# Nanobody variants against a bacterial cupin domain protein

The target is a bacterial cupin domain-containing protein, and the sequence used may be one domain of it. The site consists of β-strand residues and neighboring loops.

Target sequence: MLSRRGFAGCALCAAVGLVATNVQAQTGGVTRTMLGTSDYPGNGKVSILMTVEIPPNAVIARHTHPGVESSVVMEGEVMLELDGQPARTYKAGEGFQVPPGVPHSGRGGPAASKLAATYIVEKDKPLASPA

Starting nanobody: QVQLVESGGGLVQPGGSLRLSCAASGFTFSDAFMTWVRQAPGKGPEWIAVIEPDGDIFRTDSTKGRFTISRDNAKNTLYLQMTSLKPEDTALYYCAKSSGWDIFGKDDYRGPGTQVTVSS

Folding the sequences together gives this model.
């Protein structure tokens, strides 16, 4: 057993093993990576391209944009709550648009999700505003 | 009064790593949107990333994932972990308290910054 001290350390690793009680949906930490922007000359608008990475069960708080959001689910799924419409879950390959100024929120599914998103919004206004 | 004090900058060789810290006081840090910005010599400010109170992150793609923003609300401290540093990362790095999702640089308060110099 003395030559098994590494194995006894592995037994200690087993004591630190996975505990399912901590997998609740409070992971937060949605990551948005802004891939690029393009000005619309003479229009006061900007086009923004980004990816959105959503941890399992993460909530995207209710907000608005000063323009149109166009999004496609690349991986996983997202439930979208768009004011004036029933909640709907969008799966990989599906997409949605959010009109200017319409409050909306989202929730990721049980697995990690990823969206590709484009915004055409008023320049020099916040991209998102809490609602 | 709001105070932000950056530290952890210095001279580092290309390929190196640095961890910047921003000590905050004078406001409820856990409720704030916190931002890292850099300014290279002769250039305008470049927004790097913002971290929200709940941990959501907006970040620029220009650093190609080499920089990670994080926060420790118990210590009122904002961090920027920088890896694979390049000479083009040479800049004054400062933290800022922002008013939400304004990624176009309308910061409420900013610190004096910490210099990062990446050179052979």
């Amino acid at each position: 057993m003395l030559s098994r001290r590494g194995f006894a350390g592995c037994a200690l690793c087993a004591a630190v093993g996975l505990v399912a009680t901590n997998v609740q949906a409070q992971t937060g930490g949605v990551t948005r990576t802004m891939l690029g922007t393009s000005d619309y000359p003479g229009n006061g608008k900007v086009s923004i391209l980004m990816t959105v990475e959503i941890p399992p069960n993460a909530v995207i708080a209710r907000h608005t944009h000063p323009g149109v959001e166009s999004s496609v689910v690349m991986e996983g799924e997202v439930m979208l709550e768009l004011d004036g419409q029933p909640a709907r879950t969008y799966k990989a390959g599906e997409g949605f648009q959010v009109p200017p100024g319409v409050p909306h929120s989202g929730r990721g599914g049980p697995a990690a999700s990823k969206l590709a998103a484009t915004y055409i919004v008023e320049k020099d206004k916040p991209l998102a505003s809490p609602a | 009064q709001v105070q932000l004090v950056e530290s952890g900058g210095g001279l580092v060789q290309p390929g190196g790593s640095l961890r910047l810290s921003c000590a905050a006081s004078g406001f409820t840090f856990s409720d704030a949107f916190m931002t890292w910005v850099r300014q290279a010599p002769g250039k305008g400010p470049e927004w790097i990333a913002v971290i929200e109170p709940d941990g959501d992150i907006f970040r620029t793609d220009s650093t190609k994932g080499r920089f990670t923003i994080s926060r420790d609300n118990a210590k009122n401290t904002l961090y920027l972990q920088m890896t694979s540093l390049k000479p083009e990362d040479t800049a004054l790095y400062y933290c800022a308290k922002s008013s939400g999702w304004d990624i176009f640089g309308k910061d409420d308060y900013r610190g004096p910054g910490t210099q990062v110099t990446v050179s052979s």

Every structure and binding outcome described here is computed rather than measured. Numbering runs sequentially along each chain, without an antibody scheme. Each round swaps binder residues in the working design, the best so far, and is compared with it.

1. The variant with isoleucine 57 to tyrosine and phenylalanine 58 to aspartate is predicted to be a far weaker binder than the starting design. In CDR2, Ile57 pairs its backbone with target Val30 and Arg32 and rests against target Thr31, while Phe58 lies against target Arg32. The variant cannot be placed reliably on the target, so its contacts are unknown and neither swap can be blamed alone. Both are dropped.

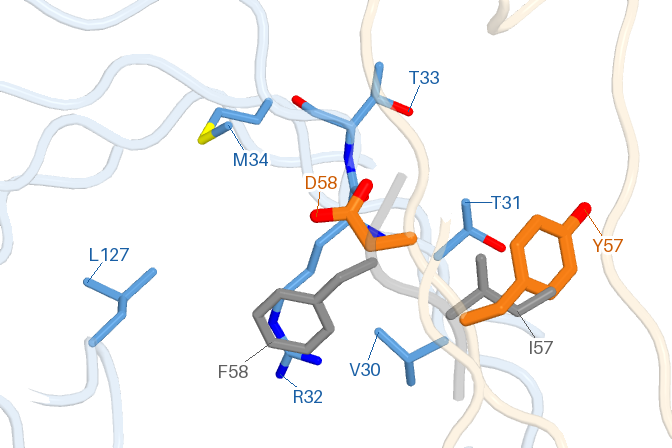
Isoleucine 57 to tyrosine and phenylalanine 58 to aspartate are overlaid on the earlier pose, with old side chains gray, new ones orange and target residues, including Thr31 and Arg32, blue. In every panel, a dashed line is a polar contact in that particular model; some don't hold up in repeat predictions, and the text doesn't count them.

2. Arginine 59 to threonine is predicted to be binding-neutral. This CDR2 residue gives up a salt bridge to target Glu53, a hydrogen bond to target Thr33 and contact with target Thr31. It keeps its backbone bonds to target Arg32 and Met34, and binder Lys64 now bonds to target Thr33, which may compensate. Arg59 stays.

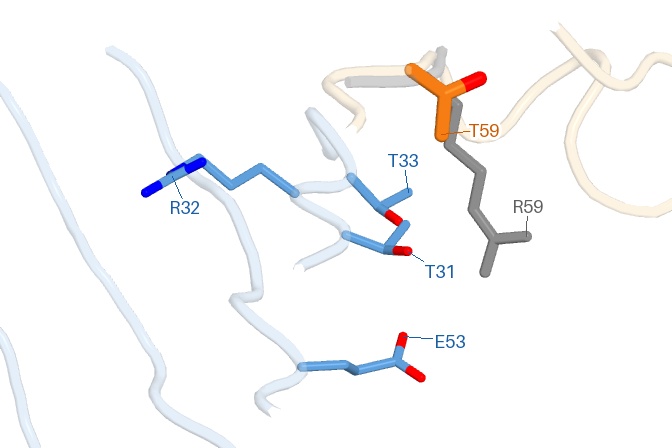
Arginine 59 to threonine is shown with target Thr31, Thr33 and Glu53.

3. The computed verdict on aspartate 56 to leucine with arginine 59 to histidine is reduced binding. Asp56, in CDR2, hydrogen-bonds to the backbone of target Gly29 and Val30, which a leucine side chain cannot do. His59 retains only backbone pairing, and the binder shifts on the target. Either swap could be responsible, and neither is kept.

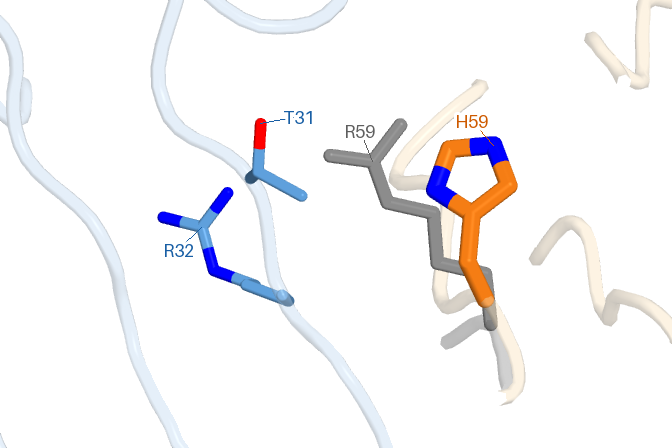
Arginine 59 to histidine is shown near target Thr31 and Arg32, with the old binder overlaid on the new pose.

4. The aspartate 56 to asparagine variant is predicted to bind about as well as the working design. The amide still touches target Val30 and bonds to its backbone, although the bond to target Gly29 is lost. A negative charge therefore seems unnecessary here. Asp56 is retained.

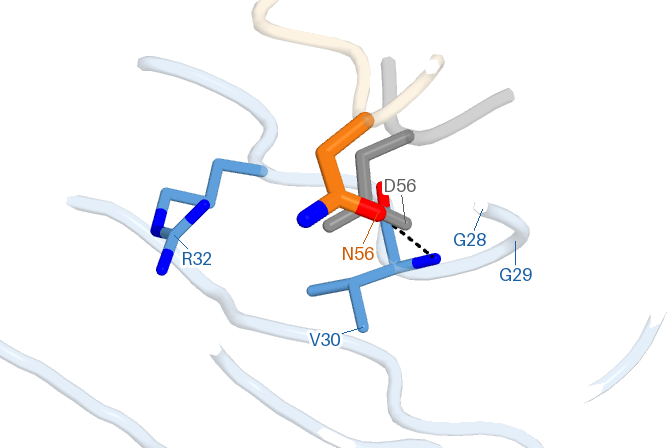
Aspartate 56 to asparagine is shown beside target Gly29 and Val30.

5. Arginine 59 to glycine is a predicted loss for binding. The backbone bonds to target Arg32 and Met34 survive, but side-chain contacts with target Thr31, Thr33 and Glu53 vanish. Since threonine is tolerated, glycine's flexibility may be loosening the paired strand. The swap is rejected.

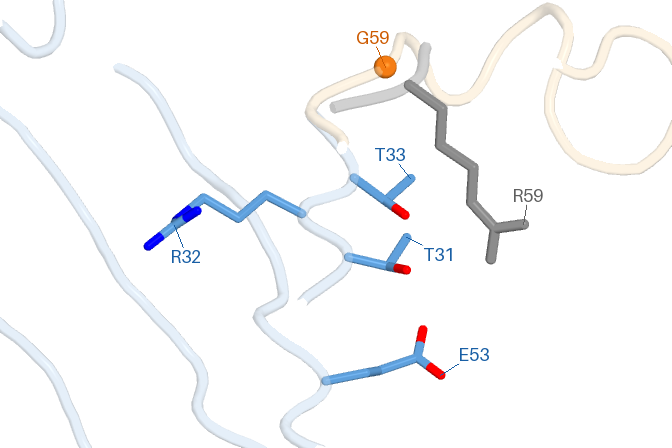
Arginine 59 to glycine is shown with target Thr31, Thr33 and Glu53.

6. The computed verdict on phenylalanine 58 to alanine is improved binding. Where the ring lies against target Arg32, alanine only grazes it, and binder Arg59 loses its salt bridge to target Glu53. These losses do not explain the gain, though the ring may crowd the interface. Ala58 enters the working design.

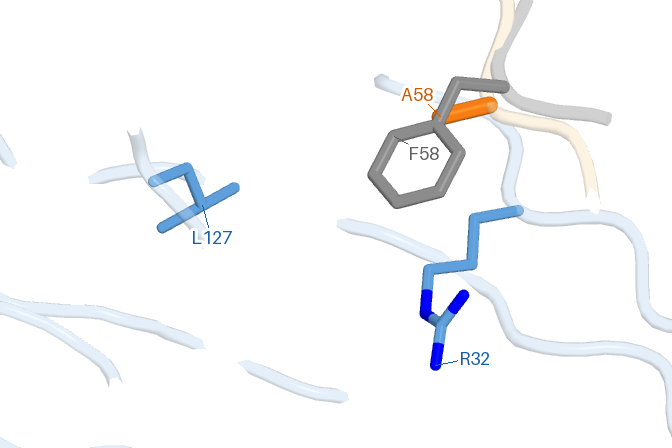
Phenylalanine 58 to alanine is shown beside target Arg32 and Leu127.

7. The aspartate 56 to threonine variant is modelled as a weaker binder than the working design. Asp56 now hydrogen-bonds to the backbone of target Gly28, Gly29 and Val30, whereas threonine merely rests against that valine. Its short, branched side chain probably cannot present a polar group to this loop as aspartate and asparagine do. Asp56 stays.

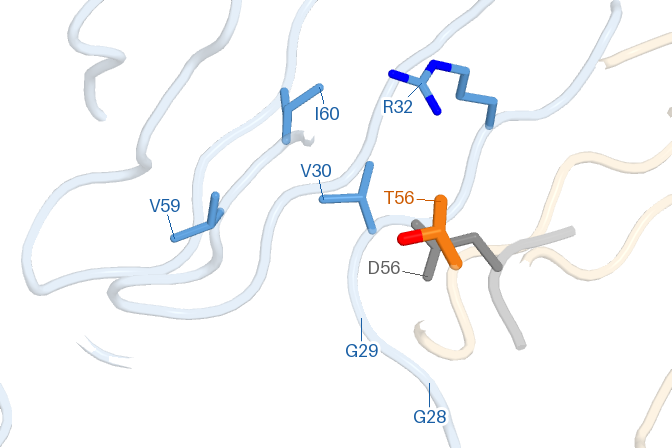
Aspartate 56 to threonine is shown with target Gly28, Gly29 and Val30.

8. Aspartate 54 to glycine is binding-neutral in the prediction. This CDR2 position loses its backbone hydrogen bond to target Gly28 and has no lasting contact left, while binder Asp56 stops nestling against the same glycine. These contacts appear dispensable, but the swap is not adopted.

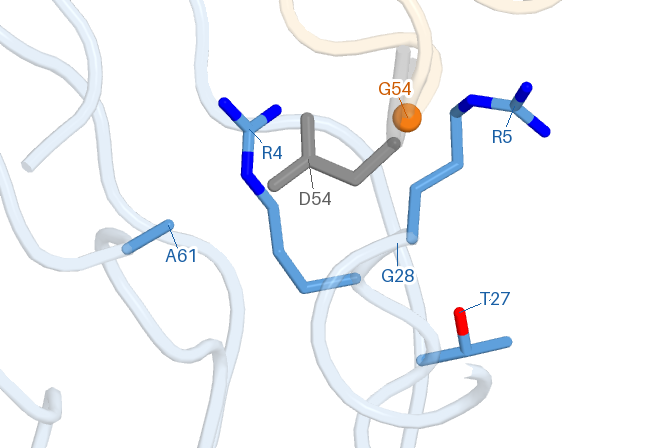
Aspartate 54 to glycine is shown near target Thr27 and Gly28.

9. The computed verdict on arginine 59 to glutamine is essentially unchanged binding. Glutamine keeps the backbone pairing but loses the contacts with target Thr31 and Thr33. Binder Lys64 reaches target Thr33 and forms a salt bridge with target Glu53, possibly offsetting the loss. Arg59 remains.

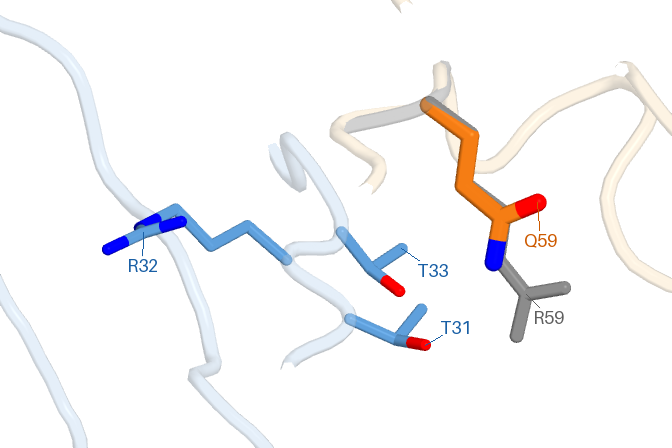
Arginine 59 to glutamine is shown with target Thr31, Arg32 and Thr33.

10. The variant with glycine 55 to leucine and aspartate 56 to asparagine is predicted to be a stronger binder than the working design. In CDR2, Leu55 only brushes target Gly28 and Gly29, as glycine does. Asn56 trades a hydrogen bond to the backbone of target Gly28 for one to that of target Val59, linking two loops, perhaps because an amide both donates and accepts hydrogen bonds. Asparagine alone is neutral in the earlier background of round 4, so the credit stays with the pair. Both are carried forward.

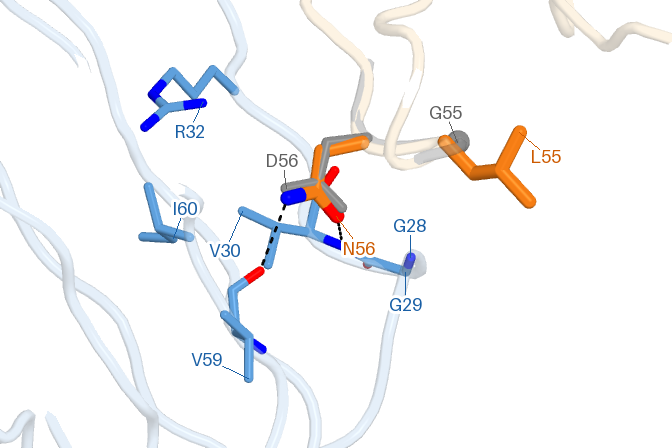
Glycine 55 to leucine and aspartate 56 to asparagine are shown with target Gly28, Gly29, Val30 and Val59.

11. Isoleucine 103 to threonine is a modelled loss for binding. Ile103, in CDR3, lightly touches target Met34 and Ile48, while threonine holds no stable contact. A smaller, more polar side chain probably suits this hydrophobic patch poorly. Ile103 is kept.

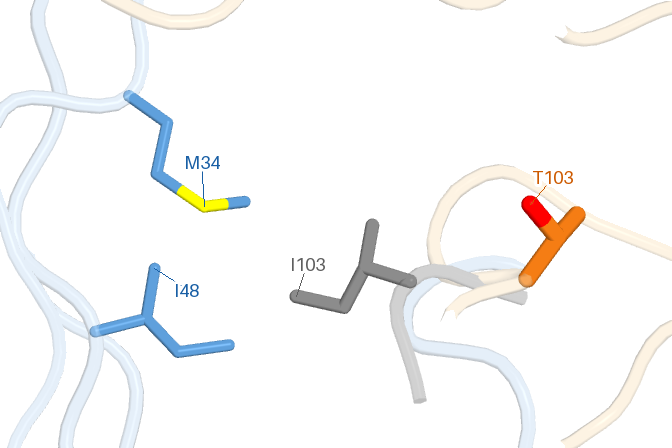
Isoleucine 103 to threonine is shown beside target Met34 and Ile48.

12. The computed verdict on tryptophan 101 to valine is improved binding. The CDR3 tryptophan spreads across target Arg32, Met50, Leu127 and Ala128. Valine sits against only the last of these but preserves the backbone bonds to target Leu127 and Ala128, and binder Asp102 gains contact with target Pro126. A compact, β-branched residue may favor the extended backbone that such pairing needs. Val101 joins the working design.

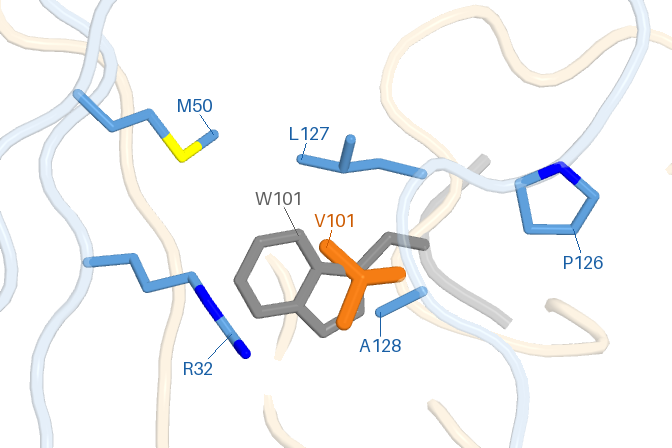
Tryptophan 101 to valine is shown with target Arg32, Pro126, Leu127 and Ala128.

13. The phenylalanine 104 to glutamine variant is about level with the working design in predicted binding. This CDR3 residue exchanges nonpolar contact with target Val46 and Ile48 for a hydrogen bond to the backbone of target Lys125. Binder Ile103 gains contact with target Met50 as binder Asp102 leaves target Pro126. The changes may cancel, and Phe104 stays.

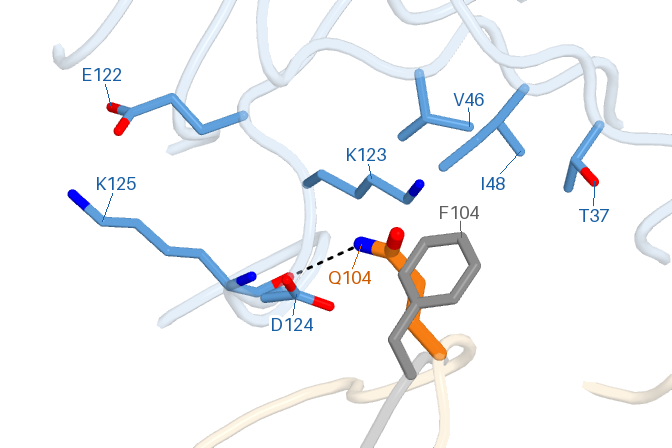
Phenylalanine 104 to glutamine is shown with target Val46, Ile48 and Lys125.

14. Isoleucine 57 to threonine is computed to be binding-neutral. Backbone pairing with target Val30 and Arg32 persists, and a hydrogen bond to target Thr31 replaces packing against it. Having both a methyl and a hydroxyl, that target residue can plausibly accept either partner. Ile57 is retained.

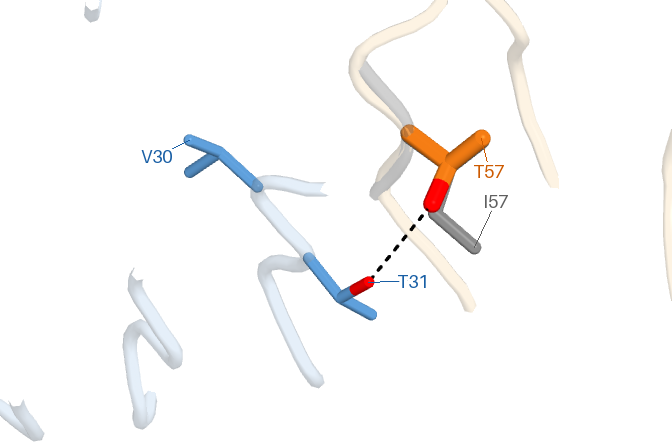
Isoleucine 57 to threonine is shown beside target Val30 and Thr31.

15. The predicted verdict on isoleucine 57 to leucine is roughly unchanged binding. Leucine reproduces the backbone pairing and the contact with target Thr31, suggesting that exact side-chain branching matters little here. The working design is unaltered.

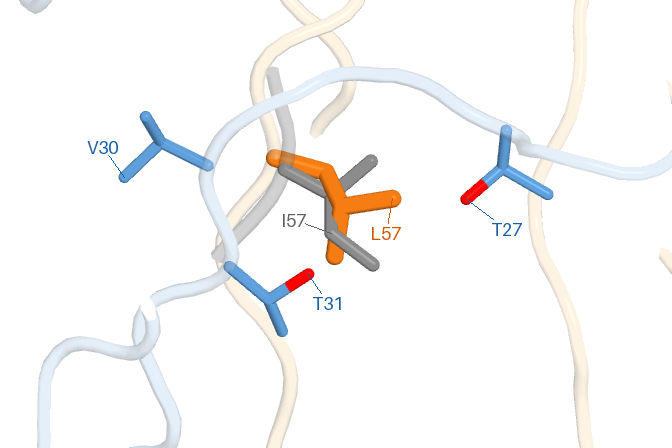
Isoleucine 57 to leucine is shown with target Thr27, Val30 and Thr31.

16. The variant with aspartate 102 to phenylalanine and isoleucine 103 to phenylalanine is predicted to be a far weaker binder than the working design. Phe102 still meets target Pro126, but position 103 moves from target Ile48 to target Met34. Binder Val101 loses its bond to target Ala128, binder Asn56 its bond to target Val59, and binder Lys106 its contact with target Asp124. Adjacent rings may distort CDR3, although their separate effects are unknown. Both swaps are dropped.

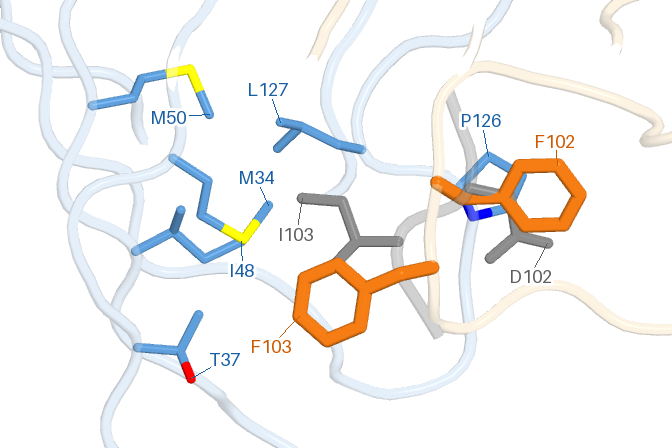
Aspartate 102 to phenylalanine and isoleucine 103 to phenylalanine are shown with target Met34, Ile48 and Pro126.

17. Arginine 59 to tryptophan with isoleucine 103 to leucine is a predicted loss for binding. Trp59 keeps only backbone pairing, and position 103 leaves target Ile48 for target Leu127. Binder Lys64 engages target Thr33 and Glu53, but binder Asp61 and Asp102 lose touch with target Leu35 and Pro126, respectively. The loss cannot be assigned to one swap, and neither is kept.

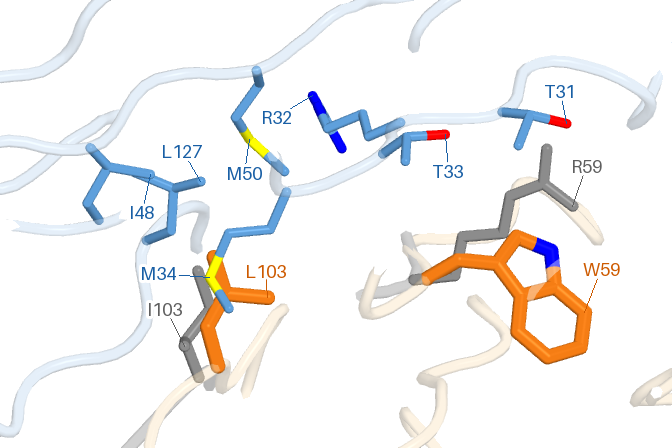
Arginine 59 to tryptophan and isoleucine 103 to leucine are shown with target Thr33, Ile48 and Leu127.

The best design overall is that of round 12, which carries Leu55, Asn56, Ala58 and Val101. It is predicted to bind far better than the starting design, and its interface is modelled with confidence.

Final sequence: QVQLVESGGGLVQPGGSLRLSCAASGFTFSDAFMTWVRQAPGKGPEWIAVIEPDLNIARTDSTKGRFTISRDNAKNTLYLQMTSLKPEDTALYYCAKSSGVDIFGKDDYRGPGTQVTVSS

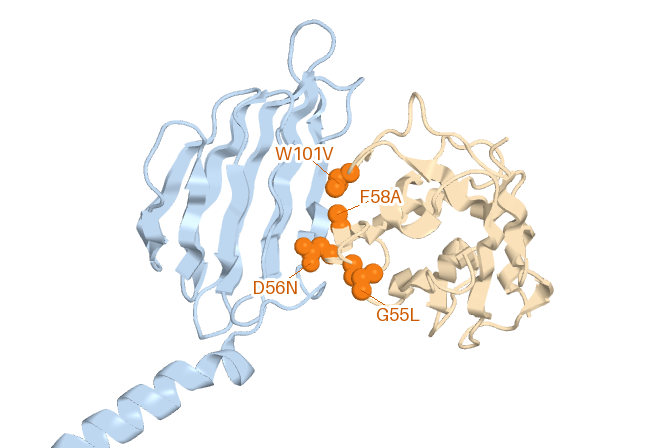
The final complex is shown with the target pale blue, the binder pale orange and the side chains that differ from the start as orange spheres.

The predictions favor a binder that pairs backbone to backbone with two target segments. Binder positions 57, 59 and 61 run along target Val30 to Met34, and position 101 pairs with target Leu127 and Ala128. Isoleucine, leucine or threonine serves at 57, and arginine, threonine or glutamine at 59. Around this core, binder Glu52 forms a salt bridge with target Arg32, while binder Trp47 and Phe33 meet target Met34 and Pro130, respectively, though no swap tests these.

Among binder side chains, the models prefer alanine to phenylalanine at 58 and valine to tryptophan at 101. They favor aspartate or asparagine at 56 for bonding to the target's loop backbone, with Asn56 beside Leu55 faring best. Isoleucine is preferred at 103, against target Ile48, while 104 accepts phenylalanine or glutamine. They disfavor glycine at 59 and threonine at 56 or 103, as well as the pairs Leu56 with His59, Trp59 with Leu103 and, most strongly, Tyr57 with Asp58 and Phe102 with Phe103.